A nanobody against an Ltp family lipoprotein

The surface this nanobody covers on its target, an Ltp family lipoprotein from the Terrabacteria group, is made of helices and the loops beside them. Methionines and tyrosines lie there among polar and charged side chains.

The target sequence is: MANLPTEYKSALNKAYAYSEKMAMSKMGLYNQLTSEYGEKFSPEAAQYAIDNVKADWNSNTLIKARKYQDSMSMSPEAIRDQLTSEYGEKFTQEEADYAIQNLN

The starting nanobody is: QVQLQESGGGLVQAGGSLRLSCAASGSDFPINIMGWYRQAPGKQRELVAVILREHINYADSVKGRFTISRDNAKNTVYLQMDSLRPEDTAVYYCNAQQFGPVIREYWGQGTQVTVSS

In silico complex, binder last:
């Protein structure tokens, strides 16, 4: 492959930042990168970024689950709902299962 | 962007009541989570109460004394604080989170609540 377009590099850099700082889900990250209210990357650059970011999605889900438990005293069942909701974090069901199994 | 305006704090004697309000303005999307946190001098910020969709959660220390409610039409969250104790003295912060096209979190500037013995 020839040189990677600068937009793709920028999108990937942002993907690492959002994943590490905000423990985002893959779908949440894609939306953050493409949205006119977010970073406004092209769909192609955002897709490249989510395909290439070396994120641990299970770890991100667990981090969020622990935050909900610690910061909001939420039950595991309420946390599962918030983690997988299209109006919430948008993690997969499998990621939420991992997080709930590893909560204290 | 969303701006949070807290009101209702002040000085009150133990056993008294206060009602805090937090109005969110400038929101371009529904606000999914609203809540109250507090911080006393020398302590970490702690949960007081939070409301999201179908769930309400309280810190154990305020259960039965504080009631959170929300007016979705006004994007306003309330905290009714009854049977106040000196231990409730803190700066109370409003918090809001959006899960729309992007994820955003907002904090208010805080309102002082002082409960004298």
């Amino acid at each position: 492959m020839a040189n990677l377009p600068t937009e793709y590099k920028s999108a990937l850099n942002k993907a690492y930042a959002y994943s590490e700082k905000m423990a985002m889900s893959k779908m949440g990250l894609y939306n953050q990168l493409t949205s006119e209210y977010g970073e406004k990357f092209s769909p192609e650059a955002a897709q490249y970024a989510i395909d290439n970011v070396k994120a641990d999605w299970n770890s991100n889900t667990l981090i969020k689950a622990r935050k909900y438990q610690d910061s909001m005293s939420m039950s595991p069942e309420a946390i599962r709902d918030q983690l997988t909701s299209e109006y919430g974090e948008k993690f997969t069901q499998e990621e939420a299962d991992y997080a709930i199994q590893n909560l204290n | 962007q969303v701006q949070l305006q807290e009101s209702g704090g002040g000085l009150v004697q133990a056993g008294g009541s206060l009602r805090l309000s937090c109005a969110a303005s400038g929101s371009d999307f529904p606000i999914n989570i609203m809540g109250w946190y507090r911080q006393a001098p020398g302590k970490q910020r702690e949960l007081v109460a939070v409301i999201l969709r179908e769930h309400i959660n309280y810190a154990d220390s305020v259960k039965g004394r504080f009631t959170i409610s929300r007016d979705n039409a006004k994007n306003t969250v309330y905290l009714q604080m009854d049977s106040l104790r000196p231990e409730d003295t803190a700066v109370y912060y409003c918090n809001a989170q959006q899960f729309g096209p992007v994820i955003r979190e907002y904090w208010g500037q805080g309102t002082q609540v002082t409960v004298s013995s």

The binder's CDR2 and nearby framework sit around target M72, while CDR3 reaches target M24, Q32, Y37 and the loop from Y87 to E89. Numbering is sequential along each chain and follows no antibody scheme. The structures here are modeled, so every effect on binding is a prediction and none is a measurement. Each trial makes a mutation in the binder and compares the result with the incumbent, the best design up to that point.

Suppose N57Y is introduced into CDR2. What happens to binding? It probably weakens. Binder N57 rests against target S73, and with tyrosine there the complex has no reliable modeled arrangement. The ring may be too bulky for this spot, though there are no trustworthy contacts to confirm it. The starting design remains the incumbent.

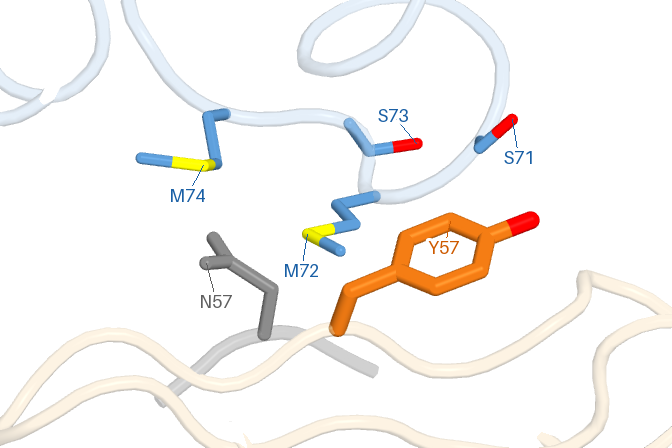
N57Y near target S71, M72, S73 and M74, with the old side chain in gray, the new one in orange and target residues in blue. Throughout, dashed lines are the polar contacts of just the one model drawn; only those that persist from model to model count as bonds in the text.

Does F29Y, in CDR1, compromise binding relative to the incumbent? Yes, it is predicted to. Binder F29 lies against target Y37. Tyrosine adds only a hydroxyl, yet the variant cannot be placed on the target with confidence, so the cause stays unclear. F29 is retained.

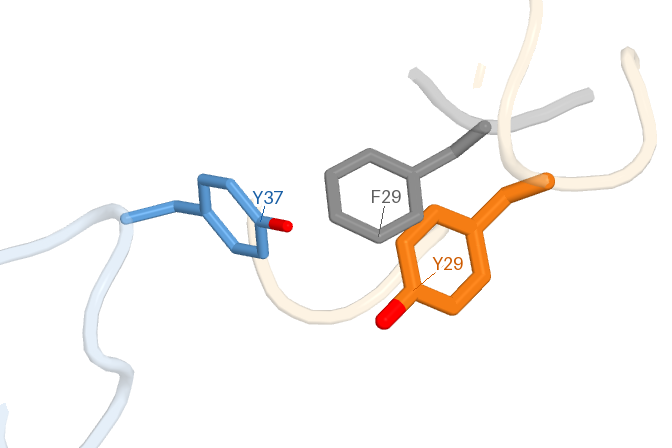
F29Y beside target Y37.

Would swapping the incumbent for the I103Q variant, altered in CDR3, improve our hit? Yes, the predicted improvement is large. Like isoleucine, glutamine sits against target M24 and hydrogen bonds through its backbone to target Q32. Elsewhere, the backbone of binder F99 gains a hydrogen bond to target K90, and binder L47 leaves target S71. A polar, unbranched side chain may better suit a site bordered by target K64 and E89, but the contacts hardly explain so big a gain. I103Q is carried forward.

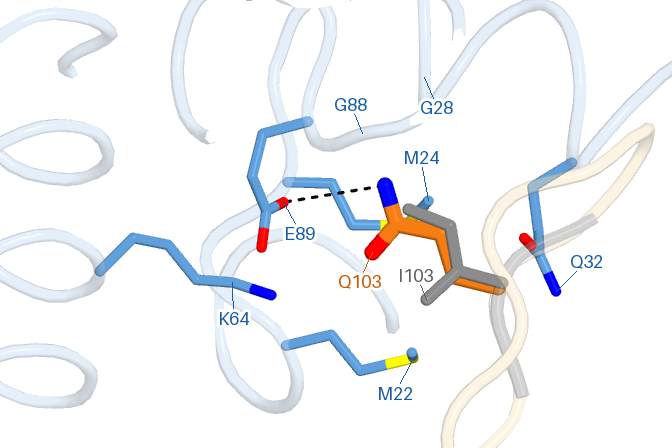
I103Q among target M22, M24, Q32, K64 and E89.

If the CDR3 loop takes P101Y, what becomes of binding? It likely weakens. Proline and tyrosine both lean on target Y37, and the variant even adds hydrogen bonds from the backbone of binder G100 to target K90 and from binder Q103 to target K64. These do not account for a loss. Proline's rigidity may help shape the loop, and P101 stays.

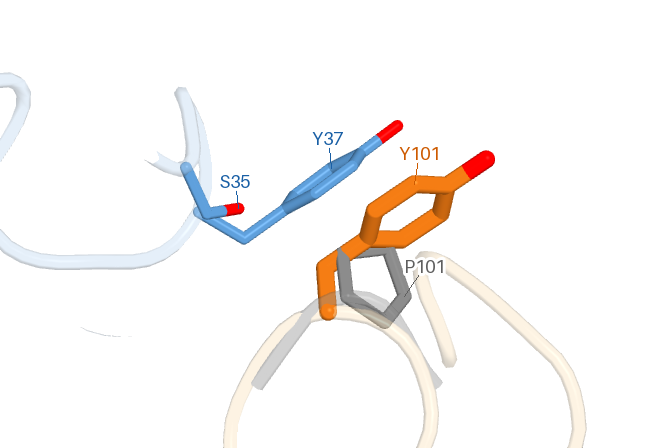
P101Y next to target S35 and Y37.

Does I33M, in CDR1, cost the incumbent any affinity? Yes, in the prediction it does. Binder I33 presses on target M72, which methionine only grazes. Binder L47 also loses M72, binder L52 loses target M74, and binder N32 gives up a hydrogen bond to the backbone of target Y87. Binder N57 gains contact with M72 and a bond to the target S71 backbone, and binder G100 bonds to target K90, evidently without making up the difference. The stiffer, branched isoleucine seems to hold this hydrophobic cluster together better, and it is kept.

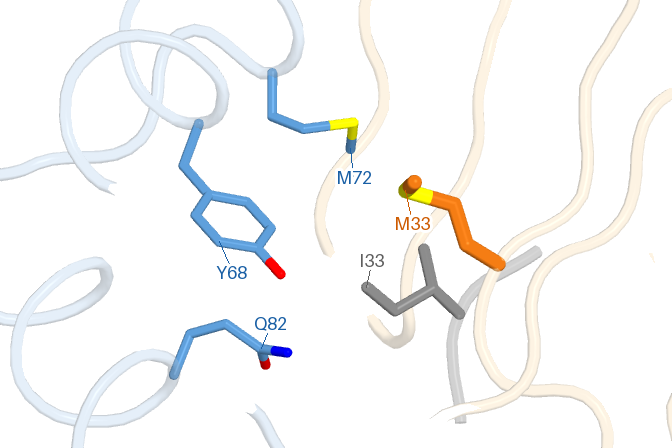
I33M with target Y68, M72 and Q82.

Would R104I, in CDR3, make a better hit than the incumbent? No, it is a predicted setback. Binder R104 hydrogen bonds to the backbone of target Y37. Isoleucine is shorter, has no side-chain donor and makes no lasting contact with the target. Losing that bond is the likely cost, so arginine remains.

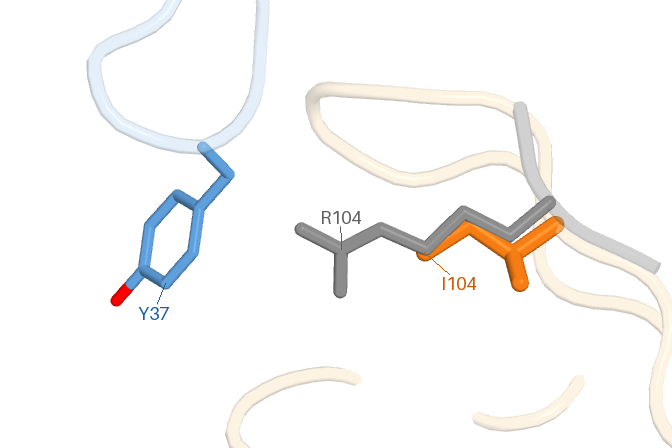
R104I near target Y37.

Suppose Q103P goes into CDR3. How does binding respond? It is expected to weaken sharply. Binder Q103 touches target M24 and uses its backbone to bond to target Q32, while the proline variant yields no dependable model of the complex. Proline lacks a backbone NH and restricts the chain's shape, either of which could disrupt that bond. Q103 stays.

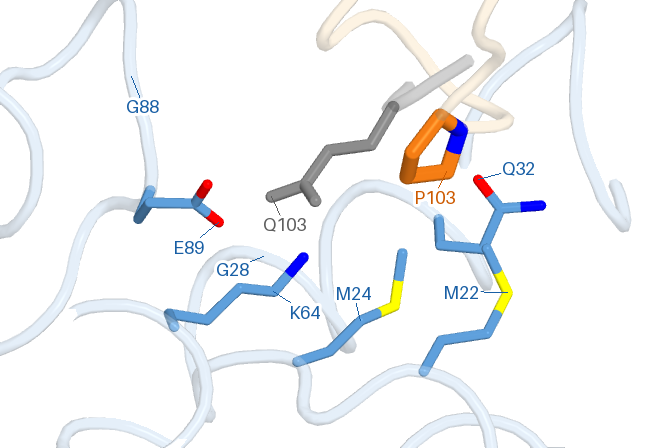
Q103P amid target M22, M24, Q32, K64 and E89.

Is binding compromised by F99Y, in CDR3? Yes, the computed binding is weaker. Binder F99 lies on target G88 and E89, with a backbone hydrogen bond to target K90. Tyrosine preserves all this and adds hydrogen bonds to target Y68 and E89, so the contacts alone would suggest a gain. Perhaps the new bonds do not repay the cost of taking the hydroxyl out of water. The incumbent keeps F99.

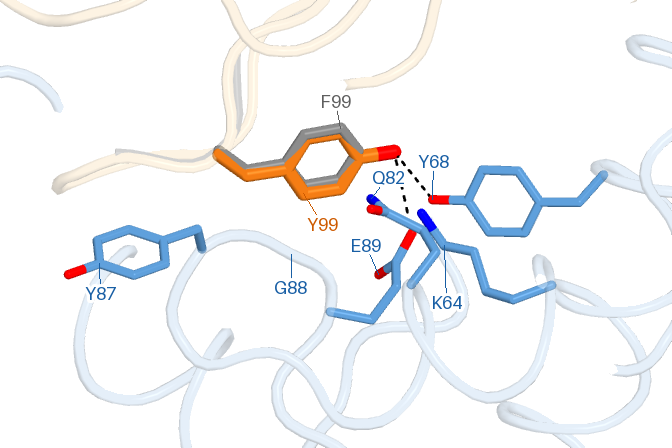
F99Y with target Y68, Y87, G88 and E89.

Would trading the incumbent for its H55R variant, changed in CDR2, improve the hit? Yes, an improvement is predicted. Binder H55 rests on target A78. Arginine maintains that contact and also forms a salt bridge with target D81, about a helical turn away. Its length and dependable positive charge plausibly explain the gain. H55R joins I103Q in the incumbent.

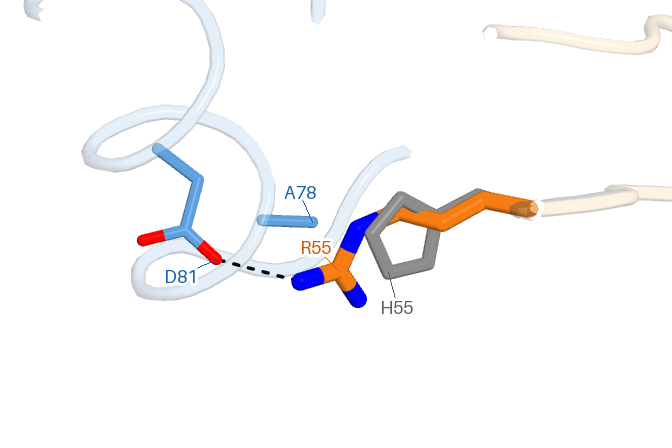
H55R beside target A78 and D81.

What happens to binding if CDR1 receives D28T? Probably very little. Binder D28 sits against target Y37, and threonine merely brushes it. Neither the negative charge nor the closer contact appears to matter much here. With no clear gain, D28 is left in place.

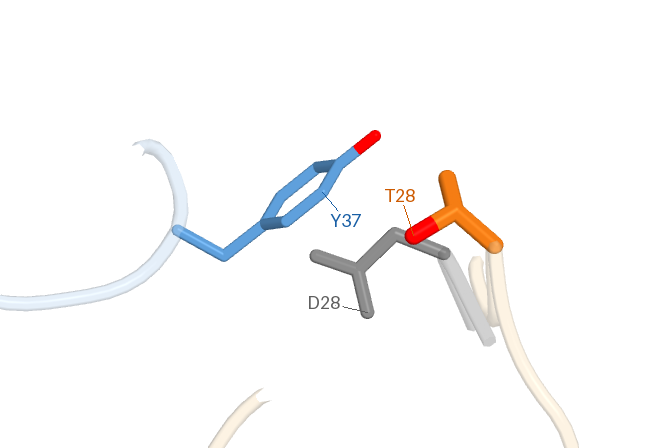
D28T next to target Y37.

Does G100Y, in CDR3, compromise binding relative to the incumbent? No, it is a predicted improvement. Binder G100 only skims target K90, and tyrosine has no persistent target contact at all. Next door, the backbone of binder P101 gains a hydrogen bond to target N31, while binder F99 loses its bond to K90 and binder D28 parts from target Y37. The benefit looks indirect, perhaps because replacing a flexible glycine settles the loop in a useful shape. G100Y is carried forward with I103Q and H55R.

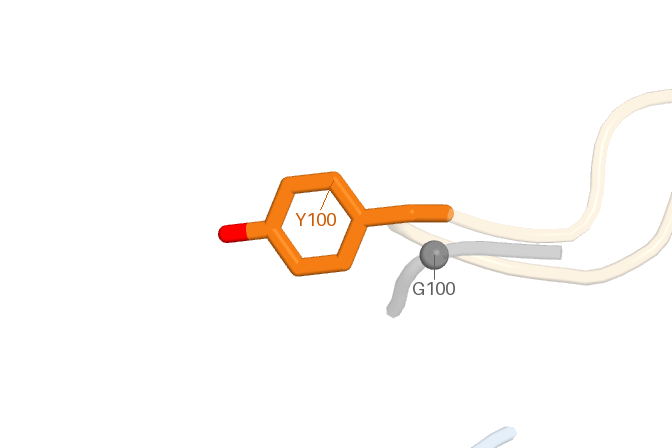
G100Y, with no target residue near enough to be drawn.

Would Q103P improve our hit now that the incumbent carries R55 and Y100? No, it is a large predicted setback. This time the contacts can be read: proline still touches target M24, but the backbone hydrogen bond to target Q32 is gone. Binder R53 also loses its bond to target Q82, while binder N57 and F99 pick up contact with target M74 and Y87, respectively. Isoleucine and glutamine both support the Q32 bond, which points to proline's backbone as the problem. Q103 is retained.

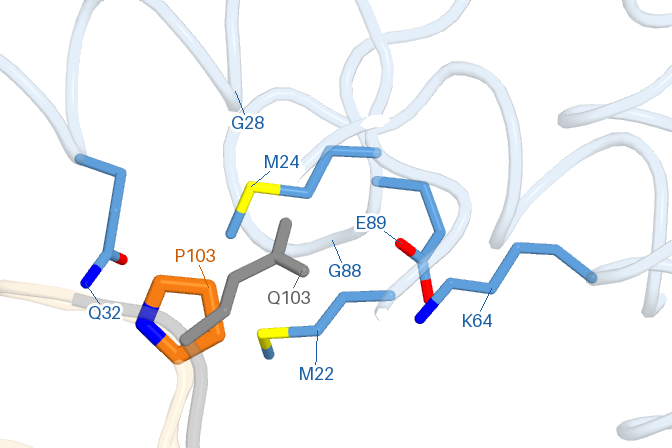
Q103P in the updated binder, among target M22, M24, Q32, K64 and E89.

Suppose R55T is made in CDR2. What does binding do? It probably weakens. Binder R55 spans target A78 and D81, whereas threonine holds on to no target residue. It appears too short for the A78 contact and has no charge for the salt bridge, so R55 stays.

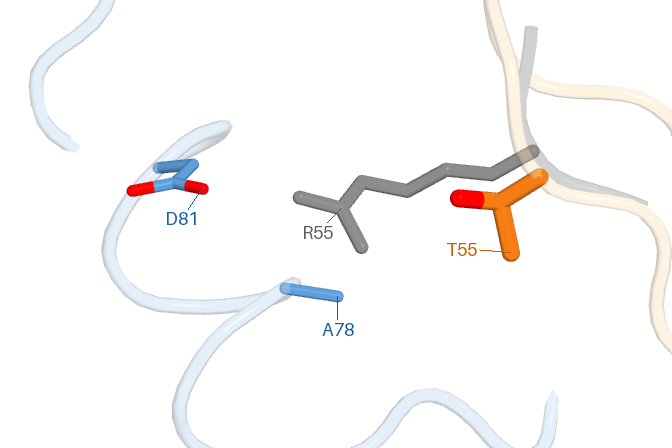
R55T near target A78 and D81.

Does V50H, in CDR2, undermine binding? Yes, and heavily, according to the prediction. Binder V50 nestles against target M72. Histidine still touches it and adds a hydrogen bond to its backbone, so no lost contact explains the drop. A larger, polar ring may fit poorly in the hydrophobic cluster around the methionine. Valine is kept.

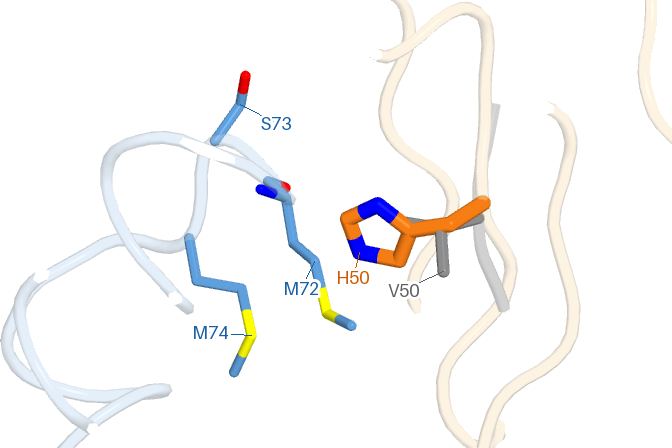
V50H with target M72, S73 and M74.

Would the N57A variant, altered in CDR2, be a step up from the incumbent? No, it is predicted to be a long step down. In the current incumbent, binder N57 hydrogen bonds to the backbone of target M72. Alanine cannot make that side-chain bond and simply rests on target S73. Since tyrosine also fares poorly, the position seems to need a compact polar group, and N57 remains.

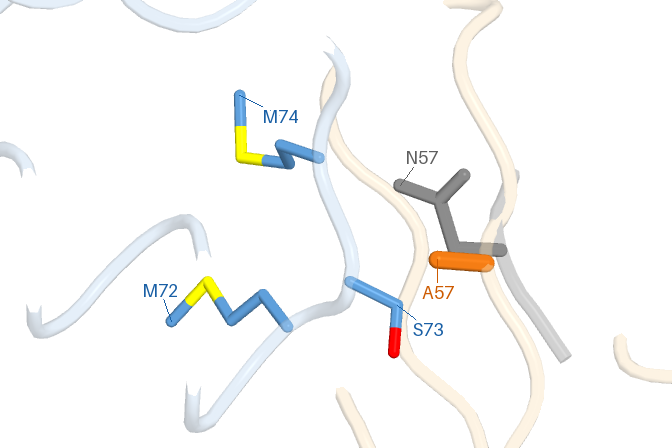
N57A beside target M72, S73 and M74.

If E105Y is introduced into CDR3, what happens to binding? It likely weakens. Binder E105 forms a salt bridge with target K67. Tyrosine exchanges this for contact with target M22 and a hydrogen bond to target K64. Near these lysines, a negative charge is apparently worth more than the ring's new contacts, and E105 stays.

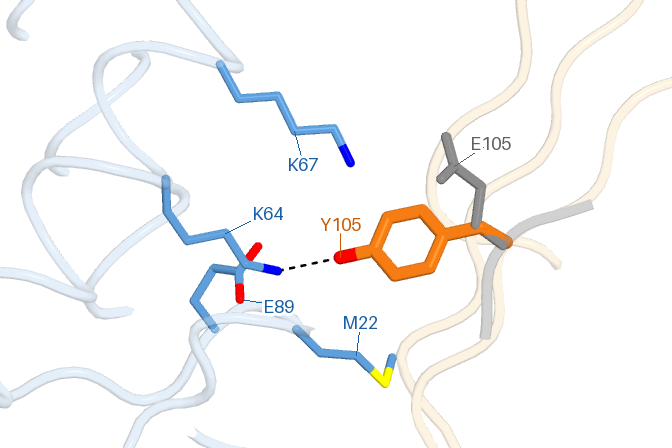
E105Y among target M22, K64, K67 and E89.

Does F29W, in CDR1, compromise binding against the incumbent? No, it roughly matches it in the prediction. Tryptophan lies against target Y37 just as phenylalanine does. There is evidently room for a bigger ring, so size alone is unlikely to explain the earlier F29Y result. The extra bulk brings no clear benefit, and F29 is kept.

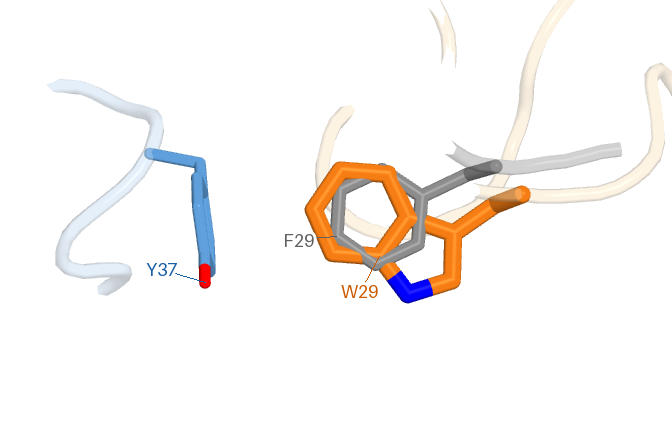
F29W against target Y37.

Would replacing the incumbent with the R55L variant, in CDR2, improve the hit? No, the predicted setback is severe. Leucine keeps arginine's contact with target A78 but loses the salt bridge to target D81. Taken with histidine and threonine, this suggests that the charge pair is what sets arginine apart. The contacts do not show why leucine suffers more than threonine. R55 remains.

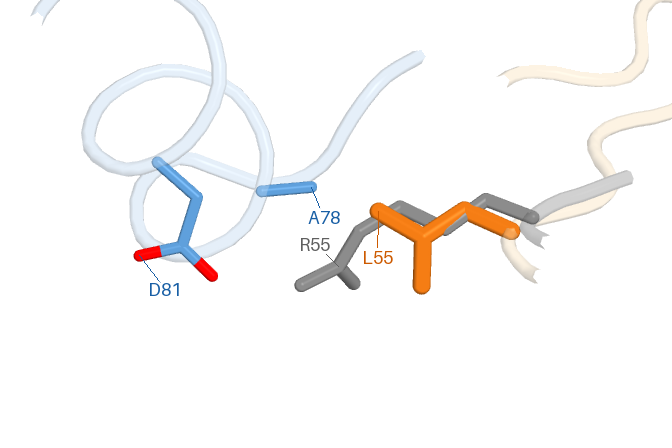
R55L next to target A78 and D81.

Suppose CDR3 is given F99N. What happens to binding? It probably weakens. Binder F99 covers target G88 and E89, while asparagine keeps G88, loses E89 and hydrogen bonds to target Q82. Binder L52 also gains contact with target Y68, and binder Q103 bonds to target K64. As with tyrosine, added polar bonds bring no advantage, suggesting that this site prefers a nonpolar ring. F99 stays.

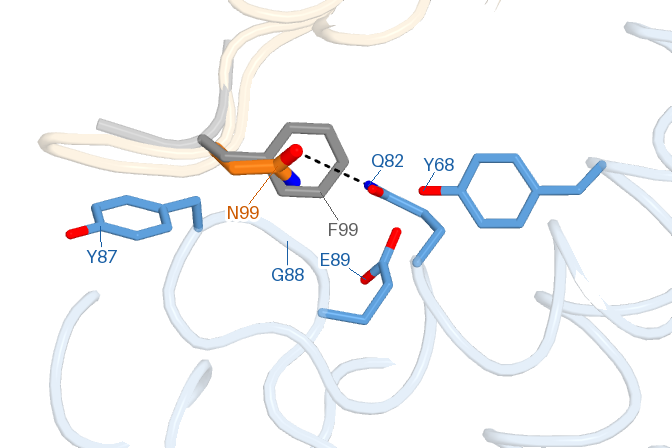
F99N with target Y68, Q82, G88 and E89.

The best design overall carries H55R, G100Y and I103Q. It is predicted to bind far better than the starting nanobody, and its interface is modeled with confidence.

Its sequence is: QVQLQESGGGLVQAGGSLRLSCAASGSDFPINIMGWYRQAPGKQRELVAVILRERINYADSVKGRFTISRDNAKNTVYLQMDSLRPEDTAVYYCNAQQFYPVQREYWGQGTQVTVSS

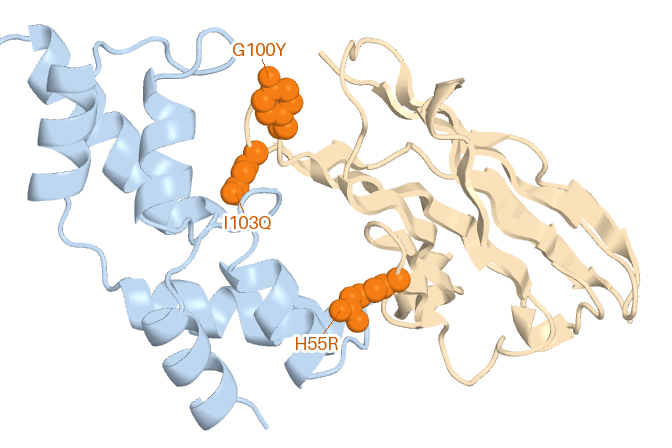
The whole final complex, with the target in pale blue, the binder in pale orange and the side chains that differ from the start as orange spheres.

What does this target want from a binder? Around target M72, the predictions favor a hydrophobic cluster of binder I33, L47, V50 and L52, the last reaching target M74 and Q82. Compact, branched side chains are preferred at 33 and 50, with a small polar asparagine at 57 to bond to the M72 backbone. Complementary charges are favored too: binder R55 for target D81, and binder E105 for target K67.

Along CDR3, the predictions favor a nonpolar ring at 99 over target G88 and E89, tyrosine over glycine at 100, proline at 101, and glutamine at 103 with its backbone bonded to target Q32. Target Y37 is met by binder P101 and V102, by R104 bonding to its backbone, and by phenylalanine or tryptophan at 29. Position 28 tolerates aspartate or threonine.

The predictions argue most strongly against proline at 103, histidine at 50, alanine at 57 and leucine at 55. They also discourage tyrosine at 29, 57, 99, 101 and 105, and more generally any exchange of close nonpolar packing or a salt bridge for an extra hydrogen bond.